Engineer: The starting design is a 94-residue minibinder against a GYD domain-containing protein from the Terrabacteria group.

Target: MLGIGTTIAAEVVQLPKYAVIGGYTSEAWAKMLDNPGDRATAVRKVAEAVGAKLEQFYWSFGDDDYLAIFDAPDDITAGAISVAVGSSGTLRNLRTIKLITQEEGKKVLEKAKAAKAAYAPPGSREAVGVR

Starting binder: SAEEEERQFAAAVRRFLEYLARKDPGAARRFVRRSEELGLSNELMLKILMVGLGFAVFAPDLPDEEIRRRVARKLPDWTDEAIDLAIDVAKALS

Folding the sequences together gives this model.
């Protein structure tokens, strides 16, 4: 009866990753000072409602106040999370960014290199890159 | 593609409605019935569901009229009927 391995494997399945970044309004800050809560738990509930998973939630300083990283099955689901977290009027400057892994970035560069090489003078593709 | 995006909207709506039904099956049935009456797209259904959840999670103590004011300010193109649905979802999930 070893369901633990199955659960771990399901959570390791490579879903796209997204970051949600932004800040709180001054009114939201005042309420949080009066009644500090667990913001990660709140964001986790939103993700779970649409089949996403909160990976990490961070407070930040500067122009932005928080950074949440989550796994979601597609761009629509990530957008839905952004709607939920931004809708109550407690947040400002909310942005959602799709993240890619180092391996995915490497593939992007490989495609860019191929595209740049294909732009070489007319003739042979064997000559691309030697010029 | 447009077809893939519509499939993703439908899937997200289905997942949320299953979640809502686990919390309040009556609210899930009312939402579906009203959405059909109003002819809502899956995209708009998803937005309404997520707005409701956002208030339930991040501002659960707001009276209905304050929710309406905030939604109308942030989403000025929404009808009163869409806002009513969001409020119903927020109360079901609070």
């Amino acid at each position: 009866m070893l369901g633990i391995g199955t659960t771990i494997a399901a959570e390791v399945v490579q879903l796209p990753k997204y970051a949600v970044i932004g800040g709180y309004t001054s009114e939201a800050w005042a309420k949080m000072l009066d009644n500090p809560g667990d913001r990660a738990t709140a964001v986790r509930k939103v993700a779970e409602a649409v089949g996403a998973k909160l990976e990490q939630f961070y407070w930040s300083f500067g122009d932005d106040d928080y950074l949440a990283i989550f796994d979601a099955p597609d761009d629509i689901t990530a957008g839905a999370i952004s709607v939920a977290v931004g809708s109550s009027g407690t947040l400002r400057n909310l942005r959602t960014i799709k993240l890619i892994t180092q391996e995915e970035g490497k593939k992007v560069l490989e495609k860019a290199k191929a595209a740049k090489a294909a732009y070489a003078p007319p003739g042979s593709r064997e000559a691309v890159g030697v010029r | 593609s447009a077809e893939e995006e519509e499939r993703q909207f439908a899937a997200a709506v289905r997942r949320f409605l299953e979640y809502l039904a686990r919390k309040d099956p009556g609210a899930a049935r009312r939402f579906v019935r009203r959405s059909e009456e109003l002819g809502l797209s899956n995209e708009l259904m998803l937005k309404i569901l997520m707005v409701g959840l956002g208030f339930a999670v991040f501002a659960p103590d707001l009276p209905d009229e304050e929710i309406r004011r905030r939604v109308a300010r942030k989403l000025p193109d929404w009808t009163d009927e869409a806002i009513d649905l969001a409020i119903d979802v927020a109360k079901a999930l609070s």

How does it sit?

Analyst: Every structure here is a model, and every binding effect is predicted by scoring those models, not measured. The binder's first helix lays Gln8 and Phe9 against target Ile76, Arg15 against target Val50 and Thr77, and Phe16 and Tyr19 against target Ala49.

Its third helix, through residues from Leu46 to Phe58, covers a largely nonpolar helical surface that includes target Ala42, Val46, Ala80 and Ala84, and reaches target Ser87 and Ser88. From the fourth helix, Arg70 and Lys74 hydrogen-bond to the target backbone at Ser88 and Gly86. This design is the current lead until a step beats it.

Engineer: What does Gln8Glu do to the binder?

Analyst: It is predicted to be very harmful. Gln8 rests against target Asp74 and Ile76, whereas the glutamate variant has no reliable placement. Repulsion from Asp74 is conceivable, but this result alone cannot establish charge as the cause.

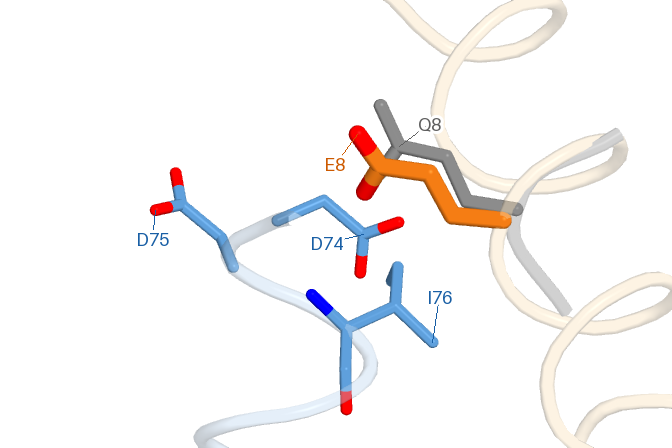
Gln8Glu overlaid on the earlier pose, with the old side chain gray, the new one orange, and target Asp74, Asp75 and Ile76 blue. Dashes in these pictures mark polar contacts in a single prediction; the text goes by what most predictions agree on, which may be fewer bonds.

Engineer: And a nonpolar residue there, Gln8Ile?

Analyst: That variant is predicted to bind more weakly. Isoleucine still meets target Asp74 and Ile76, though it offers the aspartate no polar partner. Elsewhere, binder Met50 loses target Val83, and binder Val51 loses its backbone hydrogen bond to target Ser87.

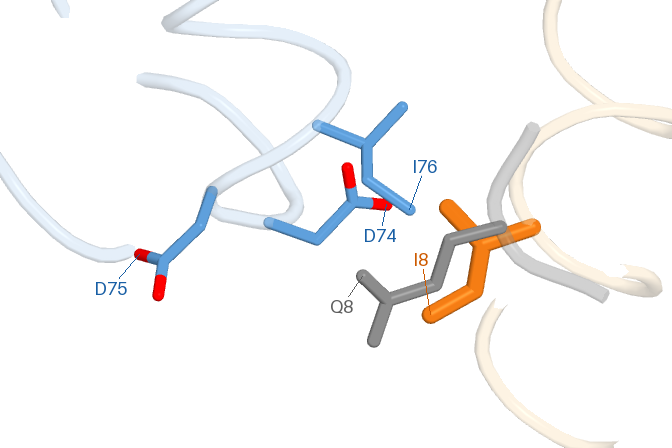
Gln8Ile beside target Asp74, Asp75 and Ile76.

Engineer: How about Phe9Ile, Leu53Tyr and Phe55Leu together?

Analyst: The combination is far inferior by the score. The original residues touch target Ile76, Val46 and the Ser87–Ser88 pair, respectively. With all three replaced, no dependable complex emerges, and the blame cannot be divided.

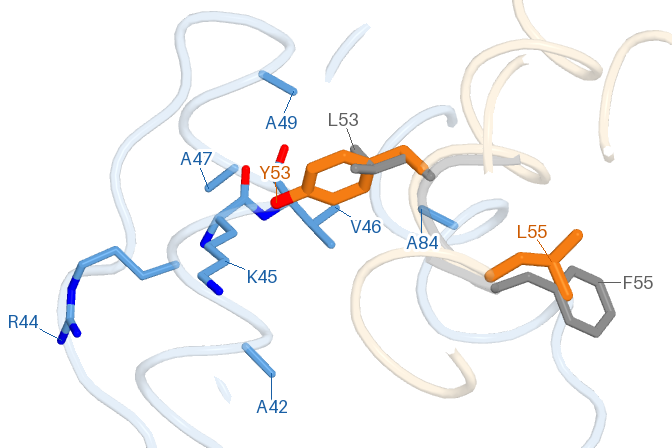
Phe55Leu and Leu53Tyr laid onto the earlier pose, with target residues including Ala42, Val46 and Ala84.

Engineer: What happens with Phe55Asn, in the third helix?

Analyst: It is predicted to be harmless but brings no gain, so Phe55 stays. The ring lies against target Ser87 and Ser88, while asparagine only grazes Ser87. Binder Phe58 picks up Ser88, which may compensate. Binder Val51 again loses its hydrogen bond, suggesting that this bond is dispensable.

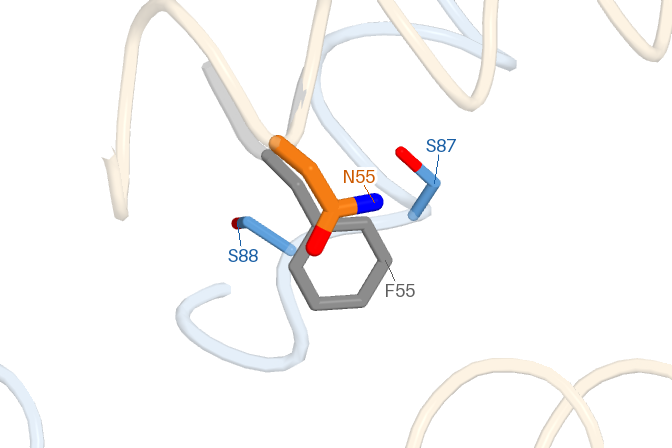
Phe55Asn next to target Ser87 and Ser88.

Engineer: How does a positive charge fare, with Gln8Lys?

Analyst: Weaker binding is predicted. Lysine keeps glutamine's contacts with target Asp74 and Ile76 but forms no salt bridge to the aspartate. Binder Val51's hydrogen bond disappears, yet the previous step tolerates that, so the contacts leave this decline unexplained.

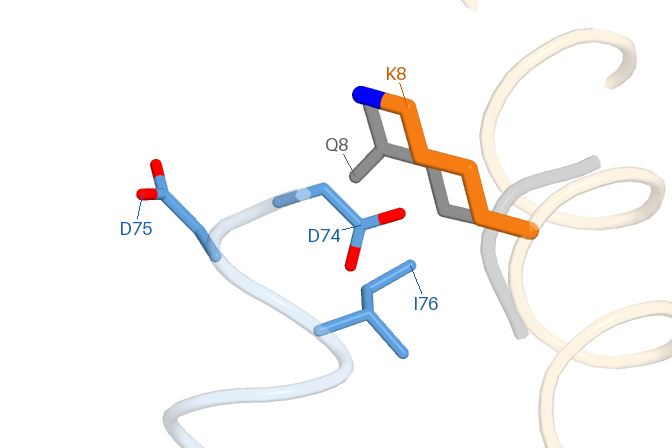
Gln8Lys with target Asp74, Asp75 and Ile76.

Engineer: Suppose a step combines Phe16Val, Met50Ala and Phe55Tyr?

Analyst: Together they are predicted to be very harmful. In the current lead, Phe16 meets target Ala49, Phe55 meets the two target serines, and Met50 spans target Val50, Ala80, Val83 and Ala84. The variant cannot be placed with confidence. Alanine lacks methionine's reach, but this step isolates none of the changes.

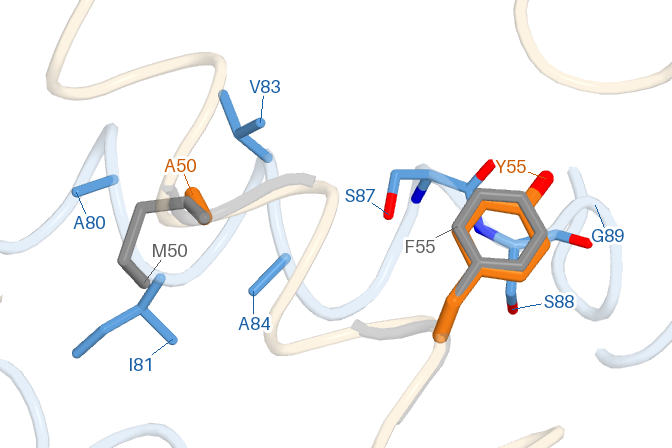
Met50Ala and Phe55Tyr superimposed on the earlier pose, near target Ala80, Val83, Ala84, Ser87 and Ser88.

Engineer: What about adding a side chain with Gly54Thr?

Analyst: The design is predicted to bind far more weakly. This third-helix glycine just brushes target Ala84, Ser87 and Ser88, and with threonine the binding arrangement becomes uncertain. The helix probably passes too close to the target to admit a branched side chain.

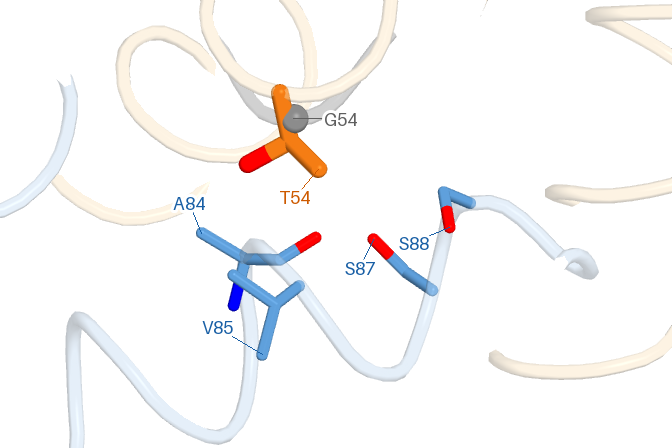
Gly54Thr among target Ala84, Val85, Ser87 and Ser88.

Engineer: Back in the first helix, how does Gln8Arg compare?

Analyst: By the score it is far inferior to the current lead. Glutamine fits against target Asp74 and Ile76, but the arginine variant has no trustworthy pose. Acidic, basic and nonpolar replacements all lose, so I infer that this site suits a neutral, polar side chain of glutamine's size.

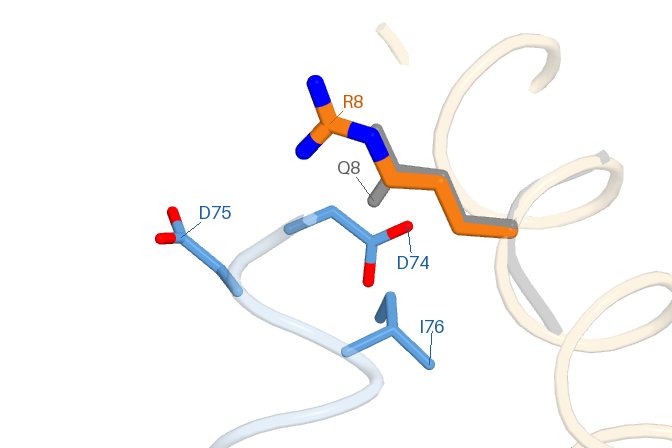
Gln8Arg set onto the earlier pose beside target Asp74, Asp75 and Ile76.

Engineer: What is the effect of Phe58Val, at the end of the third helix?

Analyst: The variant is predicted to bind much more weakly. Phenylalanine nestles among target Arg39, Ala42, Val43, Val46 and Val85, whereas with valine the binder's position is left in doubt. The large ring probably fills this mostly nonpolar patch in a way that a short, branched side chain cannot.

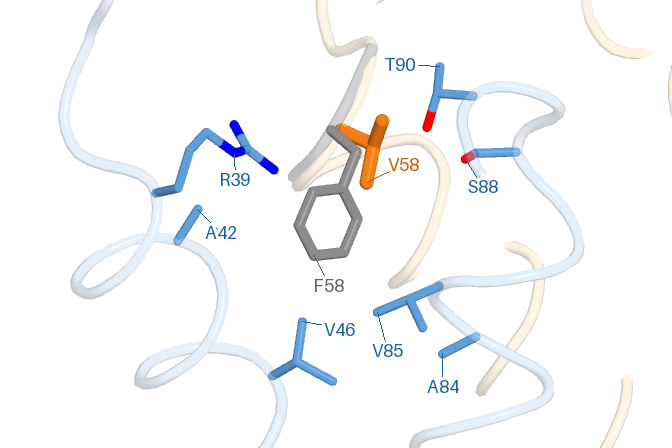
Phe58Val with target Arg39, Ala42, Val46 and Val85.

Engineer: And Ala12Leu, in the first helix?

Analyst: That change is predicted to be strongly harmful. Alanine makes only glancing contact with target Thr77, and the leucine variant finds no convincing position. As with binder Gly54, a light contact may mark a place with little spare room.

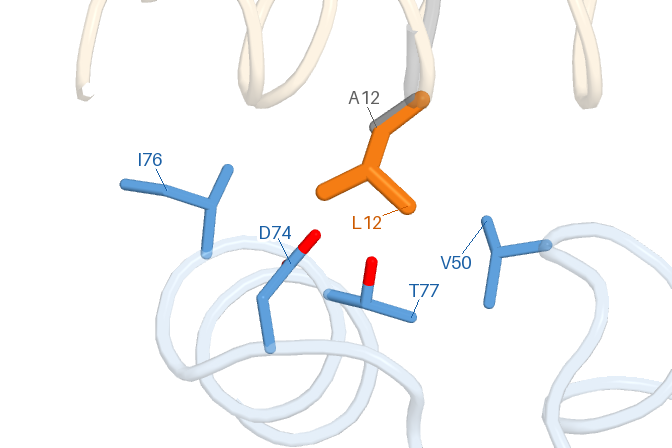
Ala12Leu overlaid on the earlier pose, with target Val50, Asp74, Ile76 and Thr77.

Engineer: What comes of Tyr19Asp?

Analyst: Much weaker binding is predicted. Tyrosine covers target Ala49 from the first helix, while the aspartate variant has no settled placement. A short, charged group is probably a poor substitute for a broad ring over that methyl group.

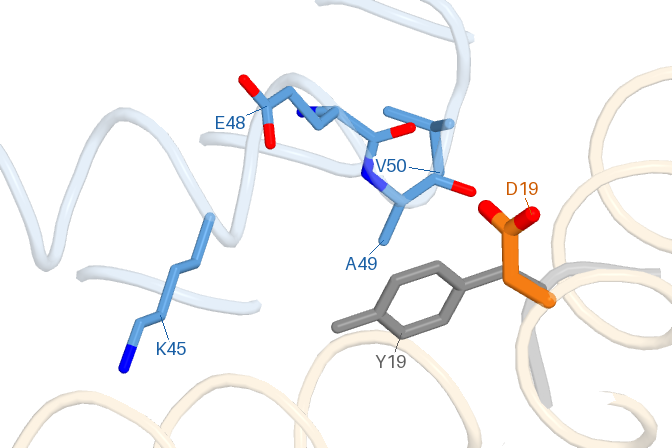
Tyr19Asp on the earlier pose, near target Lys45, Glu48, Ala49 and Val50.

Engineer: How does the binder take Met50Val?

Analyst: It is far inferior by the score. Methionine's long, flexible chain reaches target Val50 on one helix and Ala80, Val83 and Ala84 on another. Valine yields no reliable complex, plausibly because it is too short to bridge them and less comfortable in a helix.

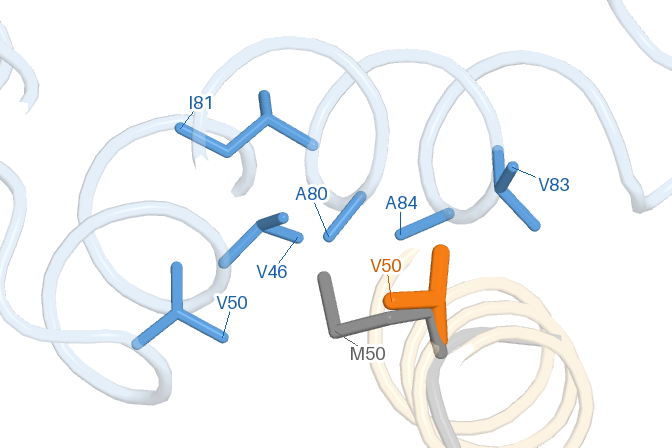
Binder Met50Val laid onto the earlier pose, facing target Val50, Ala80, Val83 and Ala84.

Engineer: What about a larger ring, Phe16Trp?

Analyst: It is predicted to be highly harmful. Phenylalanine sits against target Ala49, but the tryptophan variant cannot be positioned reliably. The extra bulk may crowd the space between the binder's first helix and the target.

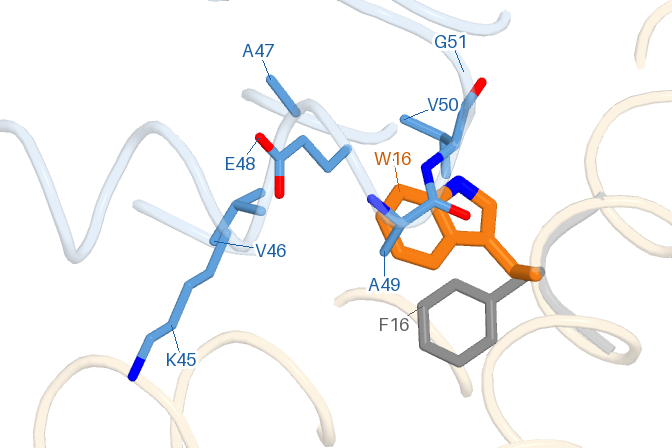
Phe16Trp overlaid on the earlier pose, near target Val46, Ala49 and Val50.

Engineer: How do Gln8Glu, Gly26Arg and Lys74Arg fare together?

Analyst: That design is predicted to bind far more weakly. In the current lead, Gln8 meets target Asp74 and Ile76, second-helix Gly26 has no lasting contact, and Lys74 bonds to the backbone of target Gly86. The variant has no credible pose. Gln8Glu is predicted to be very harmful alone, so little can be said of either arginine.

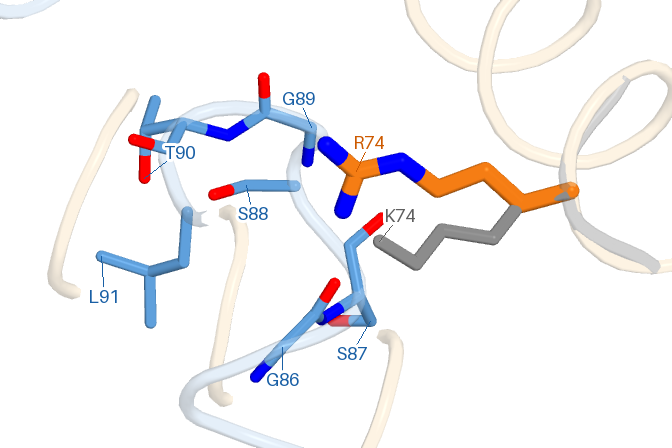
Lys74Arg on the earlier pose, beside target Gly86, Ser87 and Ser88.

Engineer: What does Phe55Tyr do alone?

Analyst: It is predicted to be helpful, and this variant becomes the current lead. The ring still lies against target Ser87 and Ser88 and adds a hydrogen bond to the Ser87 backbone, although binder Val51 loses its own bond. A hydroxyl-bearing ring seems well suited to this polar end of the target helix.

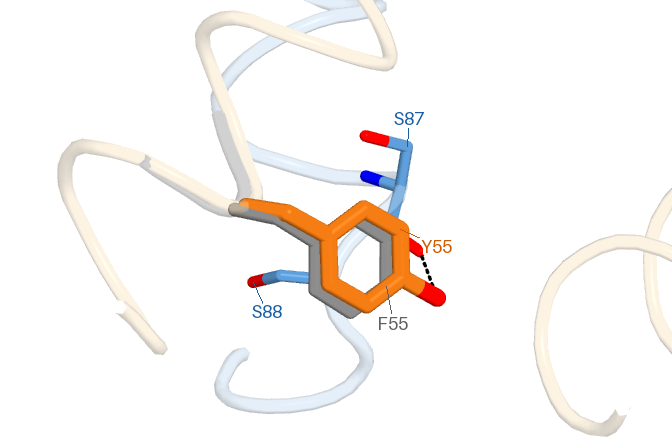
Phe55Tyr against target Ser87 and Ser88.

Engineer: From there, what about Tyr55Val?

Analyst: It is far inferior by the score. Tyrosine's contacts with the target serines give way to an uncertain placement. Since asparagine is tolerated here, losing the ring is unlikely to be the whole reason; valine's branching near the backbone may fit poorly.

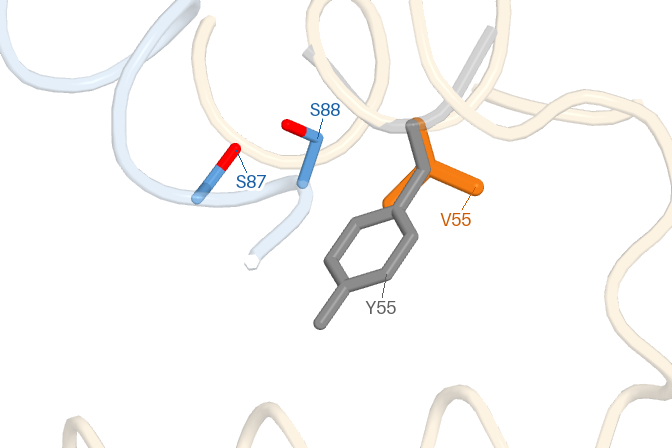
Tyr55Val beside target Ser87 and Ser88.

Engineer: How about Phe9Met, Arg15Leu and Gly54His?

Analyst: The set is predicted to be very harmful. In the current lead, Phe9 touches target Ile76, Arg15 touches target Val50, and Gly54 skims target Ala84, Ser87 and Ser88. No dependable complex remains. Crowding at binder position 54 would agree with the threonine result, but histidine is not isolated here.

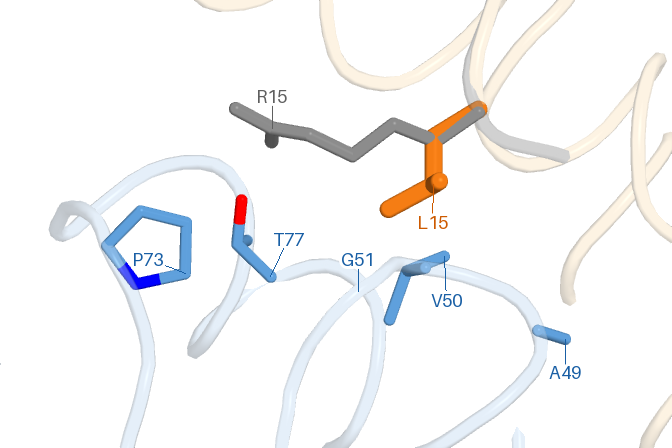
Arg15Leu laid onto the earlier pose, near target Val50, Pro73 and Thr77.

Engineer: And Phe16Val by itself?

Analyst: This variant is predicted to bind more tightly, so Val16 joins Tyr55 in the current lead. Phenylalanine contacts target Ala49, including through a backbone hydrogen bond; valine meets target Val50 instead, and binder Glu5 gains contact with target Ile76. The smaller residue may let the first helix settle differently. With Phe16Val and Phe55Tyr both predicted to be helpful, Met50Ala is the likely culprit in their earlier combination.

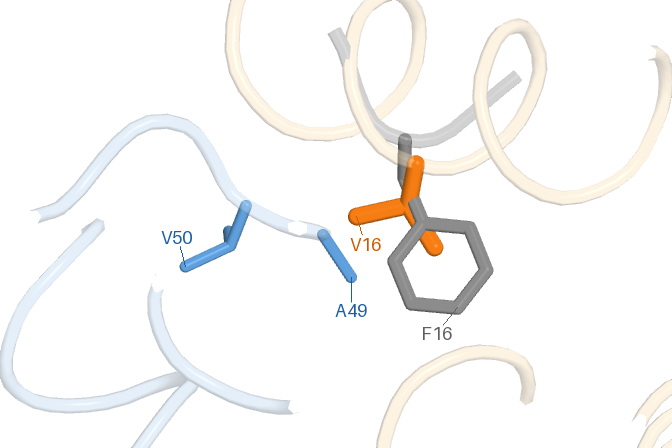
Phe16Val next to target Ala49 and Val50.

Engineer: What happens with Phe9Tyr, Ala59Met and Leu75Tyr?

Analyst: The result is superior by the score, and all three are kept. Tyr9 retains the contact with target Ile76. In a binder loop, Ala59 only grazes target Ser88, whereas methionine lies against both Ser88 and target Lys31. Tyr75, also in a loop, brushes target Val83, where leucine has no lasting contact. Methionine's added reach may contribute, but no single change can take the credit.

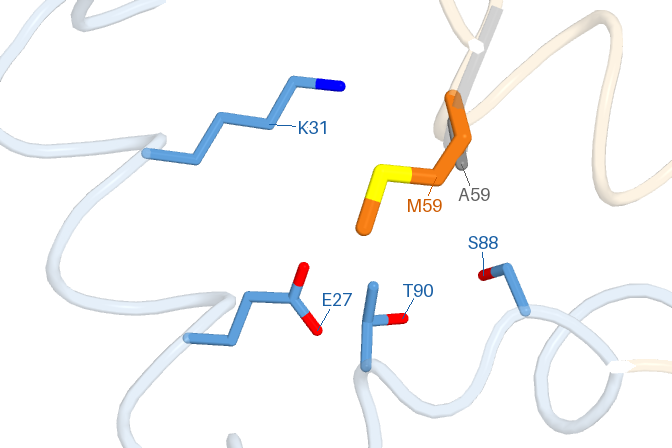
Ala59Met with target Glu27, Lys31, Ser88 and Thr90.

Engineer: Which design is best overall?

Analyst: The one carrying Phe9Tyr, Phe16Val, Phe55Tyr, Ala59Met and Leu75Tyr. It is far superior to the start by the score, and its interface is modelled with confidence.

Final binder: SAEEEERQYAAAVRRVLEYLARKDPGAARRFVRRSEELGLSNELMLKILMVGLGYAVFMPDLPDEEIRRRVARKYPDWTDEAIDLAIDVAKALS

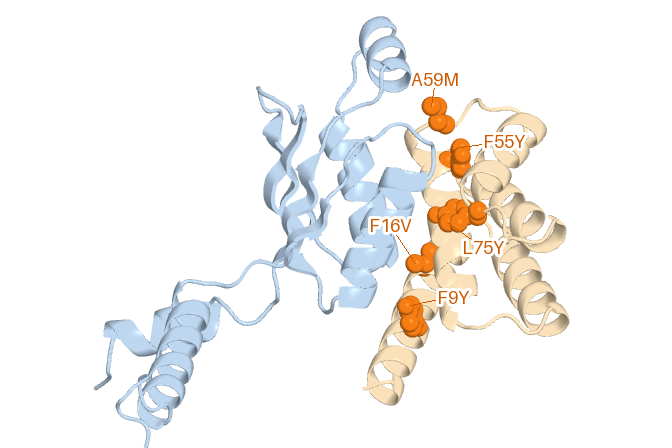
The whole final complex, with the target pale blue, the binder pale orange, and side chains that differ from the start as orange spheres.

Engineer: So what does this target want from a binder?

Analyst: The predictions favor a nonpolar third-helix face, with long Met50 and aromatic Phe58 covering the target's alanines and valines, alongside binder Leu46, Leu53 and Val57. Around target Gly86 to Ser88, the best design hydrogen-bonds to the backbone through Tyr55, Arg70 and Lys74. On the binder's first helix, the predictions favor neutral, polar Gln8, compact Val16 and aromatic Tyr19. They argue against bulk at binder positions 12 and 54, charge or isoleucine at 8, aspartate at 19, tryptophan at 16, valine at 55, and shorter side chains at 50 and 58.